Researcher: What surface does this nanobody cover on its target, the phosphorelay protein LuxU from Vibrio vulnificus?

The target sequence is: MELLNQKKIASLTEEIGADNVPVLLEIFLSELESYLKVLCDATYSDKLVYLKDISHALKSSAASFGADALCHFAVEIDTRAKEGDALDETQDVVAMIDRLHQTQQAYLSWQANGF

The starting binder is: EVQLVESGGGLVQPGGSLRLSCAASGFSPDGVNYIGWVRRAPGKGEELVAYILINLGITDYADSVKGRFTISADISKNTAYLQMNSLRVEDTAVYYCAKAEPGYDGVSFHWGQGTLVTVSS

Predicted starting complex, target first:
Amino acid sequence: MELLNQKKIASLTEEIGADNVPVLLEIFLSELESYLKVLCDATYSDKLVYLKDISHALKSSAASFGADALCHFAVEIDTRAKEGDALDETQDVVAMIDRLHQTQQAYLSWQANGF
Amino acid sequence: EVQLVESGGGLVQPGGSLRLSCAASGFSPDGVNYIGWVRRAPGKGEELVAYILINLGITDYADSVKGRFTISADISKNTAYLQMNSLRVEDTAVYYCAKAEPGYDGVSFHWGQGTLVTVSS
């Protein structure tokens, strides 16, 4: 599963225009950073509820931006949550933190090498 | 069809306040809705000032406006608001509302026409 789907990213540029992609990408990267800040905050008390909520939102946003690995993981978590399966703070939250970080770094590397 | 109508701009003295509104023709009630303001000052590039992810209530702000500006939304009115307090001369710009709905099949993205904010004594 790719971290970034280059074909999907190219399609986005054609779909919404080159001028609009940087604005929308800045919003998406800020979204990812917001999730990381909460999940990494040792004082936050409801991380599993938060994980469930962001996984539901990420199914759409990660798909739109070609973040396929993040999207796939978000679908897995959202499905488990809807089926009533237990989520594990030490395993599932850590896995989401890792996937969010990997995805964020992949976009930064992609921007540095040009579109 | 999505249309965005901004309002609330104008002339204000430093230290004053303005409230911008962005009325959209519809938010997806179960979808992901990003609403943000981008500003462009004369001779400068675009700056993302604030955004809200409506369904989760997640907000963020440019460092230049943190503590002075507050973004909010009323889903029932299909409207987002930017409360701008303690305005400074450097806040002078045209403010554009932007709305995005990412989805599996692509992204819907729309700009408003812009509203001018002038901060001058």

Modeller: It covers a helical face, with hydrophobic L12, I16, V23, L24 and I27 beside polar S30, E31, S61 and S64. Numbering is sequential along each chain, not by an antibody scheme. All structures and effects on binding here are computed, not measured.

Researcher: The first round makes L56S and G106D. Binder L56, in CDR2, rests against target Y35, D53 and I54, while the backbone of G106, in CDR3, hydrogen-bonds to target S64. What happens?

Modeller: The pair is predicted to be neutral, so the starting design remains the baseline, the best so far. S56 has no stable partner, D106 sits near the like-charged target E15, and hydrogen bonds around target S30 rearrange. The contacts don't explain why this costs so little.

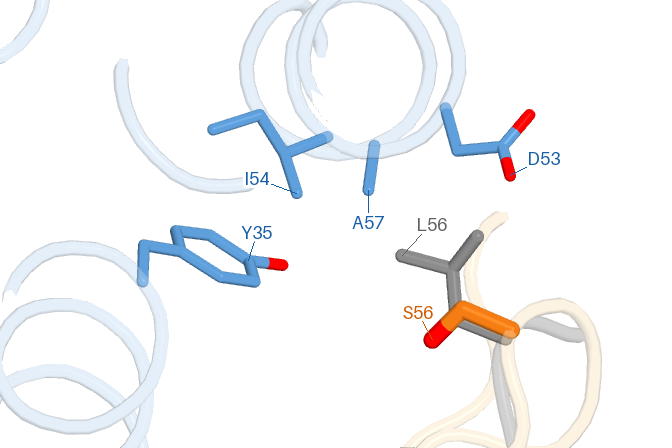
L56S beside target Y35, D53 and I54, with the old side chain gray, the new one orange and target residues blue. In every panel, a dashed line is a polar contact in that particular model; the text follows the consensus of the predictions, so the two can differ.

Researcher: What about Y34K? This CDR1 tyrosine lies against target I27 and E31 and hydrogen-bonds to E31.

Modeller: It is predicted to destabilize the complex greatly and is dropped. No reliable binding pose emerges. Lysine could in principle pair with the glutamate, but probably cannot replace the ring's packing.

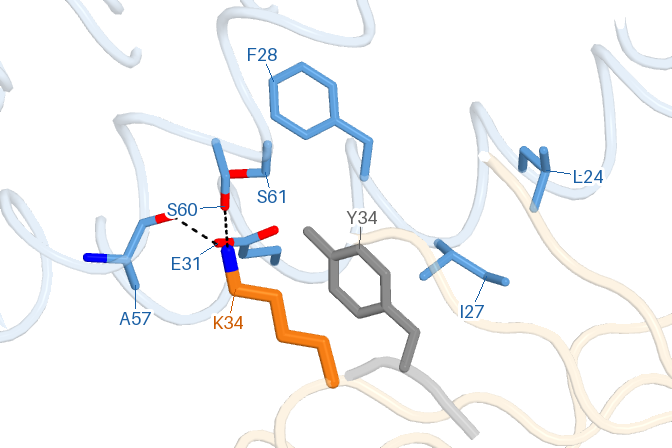
Y34K with target I27, E31 and their neighbors.

Researcher: And Y51T? In CDR2, Y51 contacts target I27 and S30, hydrogen-bonding to S30 and the backbone of E31.

Modeller: It performs about like the baseline in silico and isn't kept. Threonine only grazes target I27 and S30, while binder D60 now packs against that serine, which may compensate.

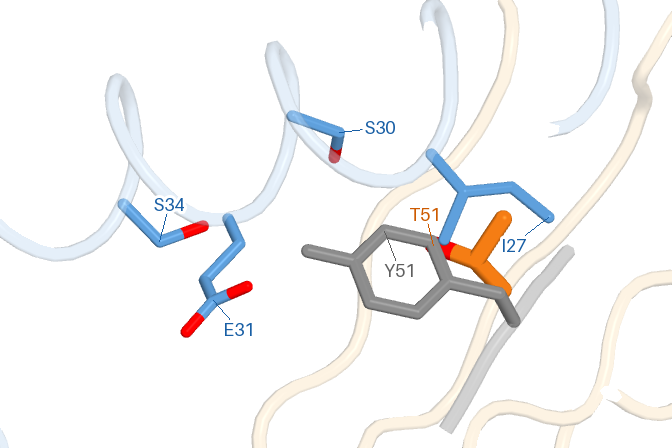
Y51T near target I27, S30, E31 and S34.

Researcher: Next come L56W and I58H. Both original residues touch target Y35, and L56 also reaches target D53 and I54.

Modeller: Together they underperform badly in silico and are discarded. The binder can't be placed with confidence. Two rings may crowd this edge, though neither substitution can be blamed alone.

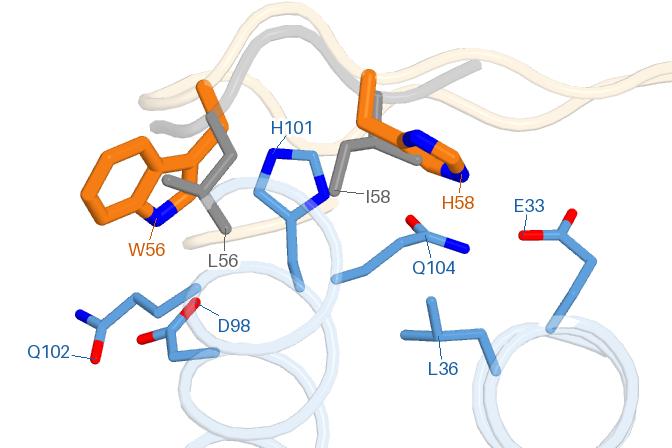
L56W and I58H, with the old binder laid onto the new pose, near target E33, L36, D98 and H101.

Researcher: What does L53N do? This CDR2 leucine leans on target E31.

Modeller: It is predicted to stabilize the complex greatly and becomes the baseline. N53 keeps the contact and adds a hydrogen bond to target E31, and binder Y51 shifts its bond from that residue's backbone to its side chain. An amide plausibly suits the carboxylate better than leucine does in this setting.

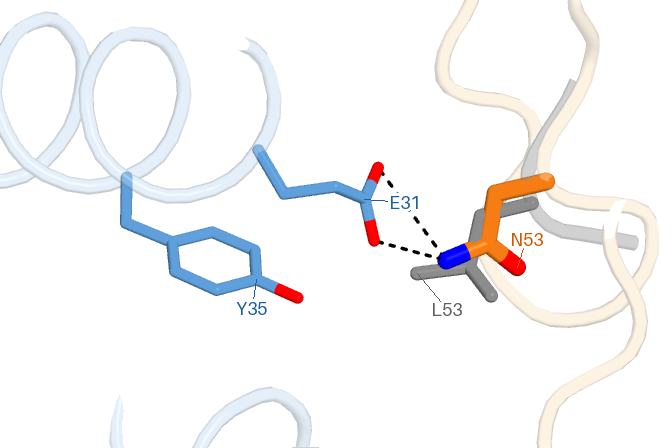
L53N beside target E31 and Y35.

Researcher: Then V107I, in CDR3? The valine currently touches target L12, and its backbone hydrogen-bonds to target E15.

Modeller: The prediction is neutral, so valine stays. Isoleucine reaches target L12, I16, L24 and F65, but the backbone bond goes, as does binder Y51's bond to target E31. The gains and losses may cancel.

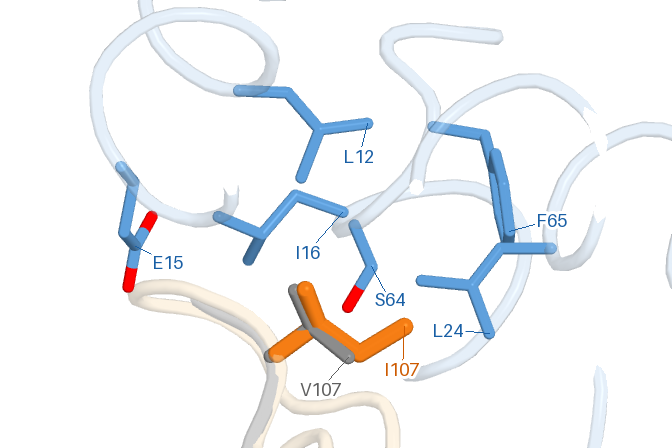
V107I among target L12, I16, L24 and F65.

Researcher: Suppose V107I comes with Y104W, whose tyrosine rests on target A63.

Modeller: That pair is also predicted to be neutral and isn't carried forward. W104 extends across target A63, C71 and V75, and I107 meets target L12, L24 and F65 while keeping the backbone bond. Binder Y34 loses its hydrogen bond to target E31, perhaps offsetting the added packing.

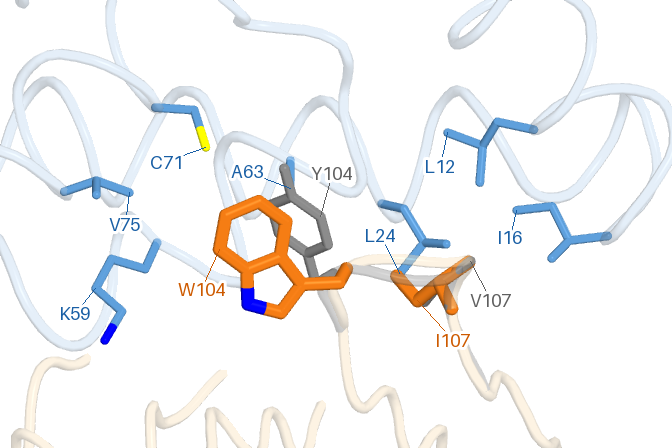
V107I and Y104W with target L12, L24, A63, C71 and V75.

Researcher: How about P102F with G103L? In CDR3, the proline touches target S61, and the glycine backbone hydrogen-bonds to target S64.

Modeller: This design outperforms the baseline in silico and replaces it. F102 spreads over target L24, S60, S61, S64 and F65, while L103 preserves the backbone bond. Reaching hydrophobic surface that proline missed is a likely reason, but the two substitutions aren't separated.

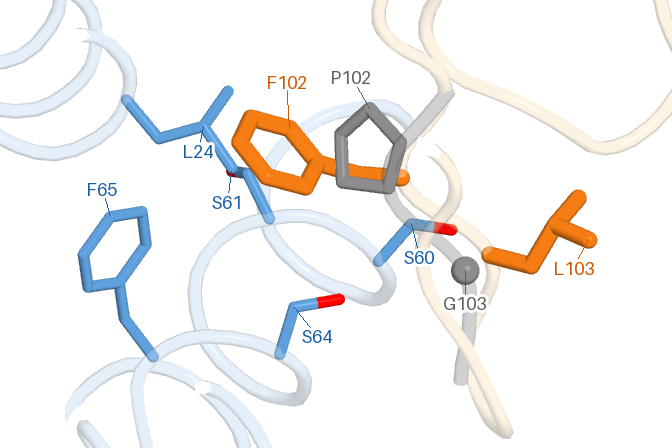
P102F and G103L against target L24, S60, S61, S64 and F65.

Researcher: Now N53L and F102M. The asparagine hydrogen-bonds to target E31, and the phenylalanine covers the patch you just described.

Modeller: The combination is predicted to be slightly beneficial, and both enter the baseline. L53 touches target E31 without the hydrogen bond, M102 retains the patch except target S60, and binder L48 regains target I27. Flexible methionine may fit well enough to outweigh the lost bond, or asparagine's advantage may depend on the rest of the binder.

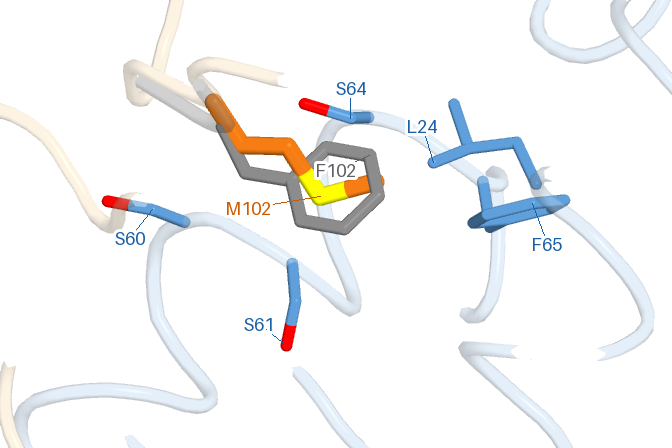
F102M with target L24, S60, S61, S64 and F65.

Researcher: How does V107I fare on this baseline? Here the valine contacts target L12, E15 and I16, with its backbone bond to E15.

Modeller: It is predicted to be deleterious and is rejected. Isoleucine touches target L12, E15 and L24 but gives up I16 and the hydrogen bond, while binder M102 loses target L24. The two side chains may compete for space, which could explain why the substitution is neutral alongside proline.

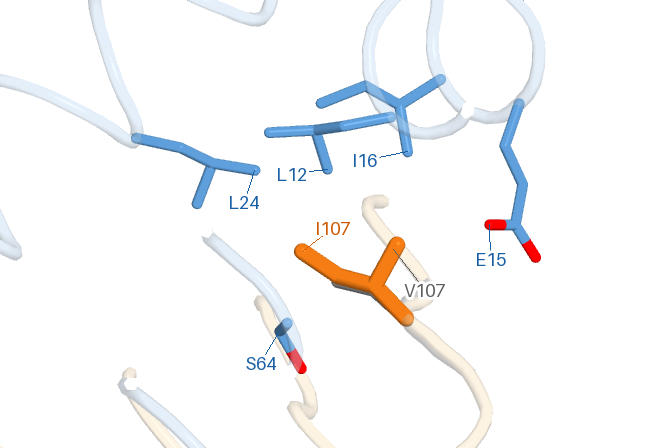
V107I near target L12, E15, I16 and L24.

Researcher: And L53N together with V107I? The leucine sits on target E31, and the valine has those same contacts.

Modeller: The pair underperforms in silico, leaving the baseline unchanged. Binder N53 and Y51 both hydrogen-bond to target E31. I107 touches target L12, L24 and S64 without its backbone bond, and binder L56 loses target D53 and I54. Asparagine apparently cannot make up for isoleucine here.

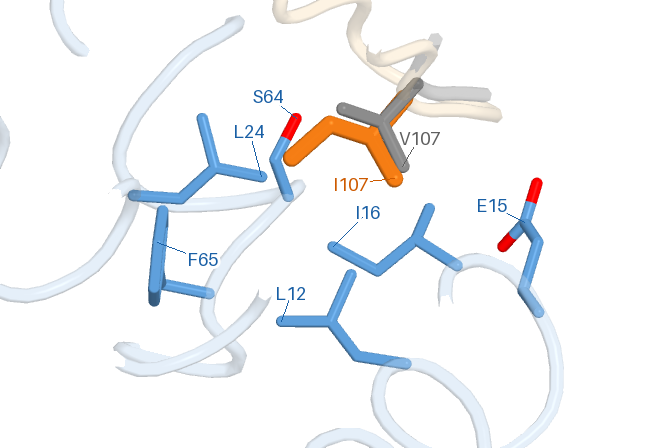
V107I amid target L12, E15, L24 and S64.

Researcher: What of Y34I with L103G? The tyrosine contacts target I27 and hydrogen-bonds to target E31, and the leucine's backbone bonds to target S64.

Modeller: A large destabilization is predicted, so neither is kept. I34 holds only target I27, G103 merely brushes target S60, and binder L53 comes away from target E31. Losing hydrogen bonds in two loops probably loosens the interface, though each substitution's share is unknown.

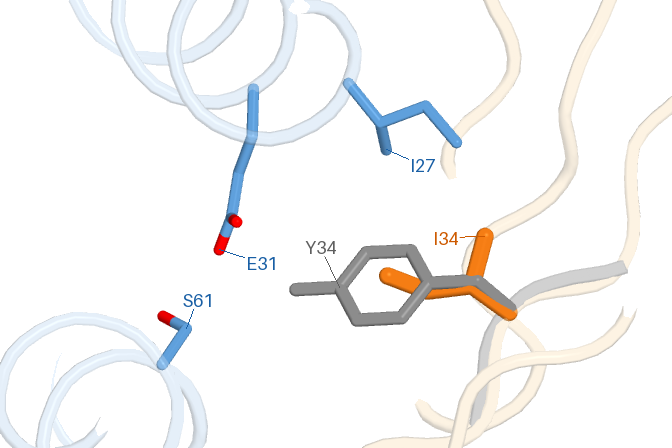
Y34I beside target I27, E31 and S61.

Researcher: What about Y104W alone, replacing the tyrosine on target A63?

Modeller: It is predicted to destabilize the complex, and tyrosine stays. Tryptophan only skims target K8, S60 and A63, without the packing on C71 and V75 seen earlier. The changed residues at binder positions 102 and 103 may leave the loop less able to seat a larger ring.

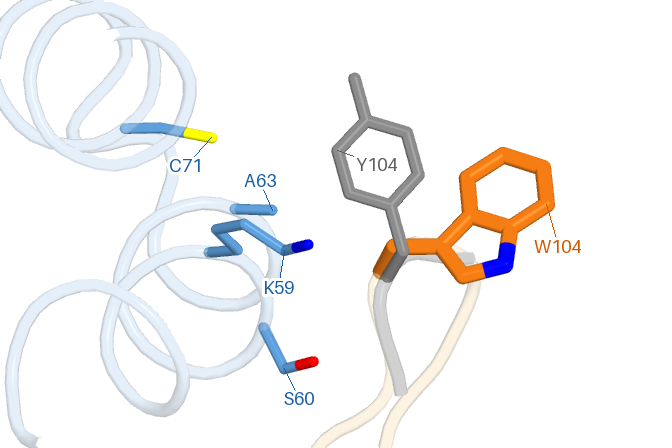
Y104W near target K59, S60, A63 and C71.

Researcher: Another round pairs Y34Q with G106Y. Y34 has its usual hold on target I27 and E31, and G106 now lies only lightly against target E15 and S64.

Modeller: These are predicted to be strongly deleterious and are set aside. There is no trustworthy pose to read contacts from. Glutamine can hydrogen-bond but lacks the ring, and tyrosine may be too bulky for the glycine's place. Either could be responsible.

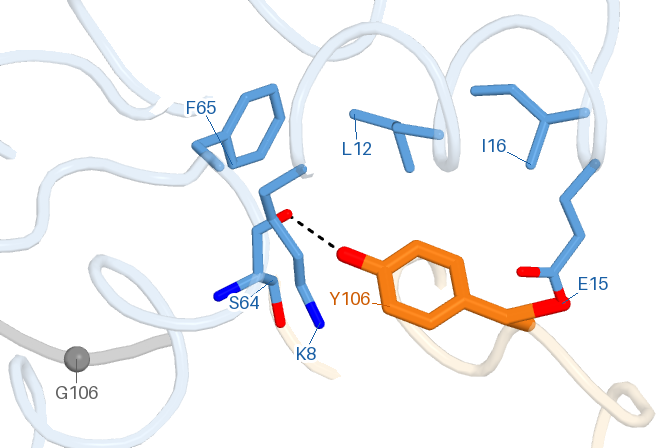
G106Y, with the old binder laid onto the new pose, near target L12, E15, S64 and F65.

Researcher: And Y34I with M102W? That replaces the same tyrosine, plus the methionine lying on target L24, S61, S64 and F65.

Modeller: The variant underperforms by a wide margin in silico and isn't adopted. W102 keeps those contacts and adds target S60, but I34 touches only target I27. Binder L53 loses target E31, and binder Y51 slips off target I27. Removing Y34 is the likelier cause, given the other rounds, although tryptophan may contribute.

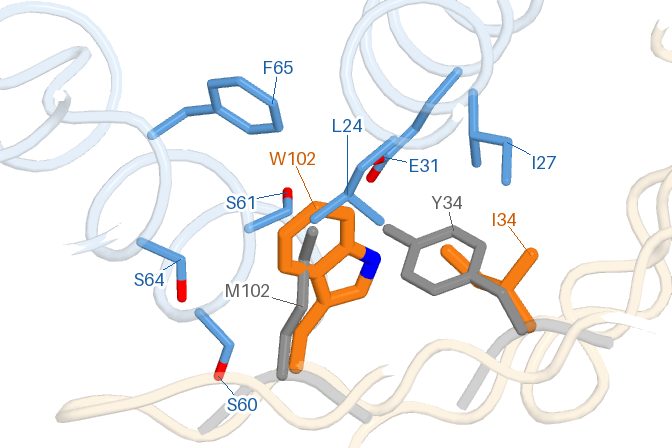
M102W and Y34I with target L24, I27, E31, S61 and F65.

Researcher: Which design comes out best overall?

Modeller: The baseline from the ninth round: EVQLVESGGGLVQPGGSLRLSCAASGFSPDGVNYIGWVRRAPGKGEELVAYILINLGITDYADSVKGRFTISADISKNTAYLQMNSLRVEDTAVYYCAKAEMLYDGVSFHWGQGTLVTVSS

It differs from the start only by P102M and G103L, since position 53 returns to leucine. It far outperforms the starting design in silico, and its interface is predicted with confidence.

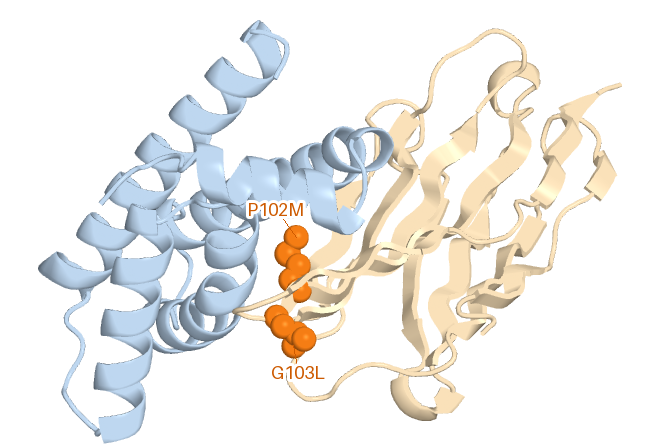
The whole final complex, with the target pale blue, the binder pale orange and the side chains changed by P102M and G103L as orange spheres.

Researcher: So what does this target want from a binder?

Modeller: The predictions favor tyrosine at binder position 34, packing on target I27 and hydrogen-bonding to target E31. Every variant lacking it fares far worse, though only Y34K tests that alone. In CDR3, they favor a hydrophobic residue such as methionine at 102, reaching target L24 and F65, together with leucine at 103, whose backbone bonds to target S64. Compact valine suits 107, beside target L12, E15 and I16.

CDR2 is more permissive. Leucine and asparagine can each serve at 53, depending on context, and smaller residues are tolerated at 51 and 56 in the starting design. The predictions argue against placing rings at both 56 and 58, and against enlarging 104 or 107 once M102 and L103 are present. Extra packing tends to bring no predicted gain when it costs the hydrogen bond from binder Y34 or from the backbone at 107.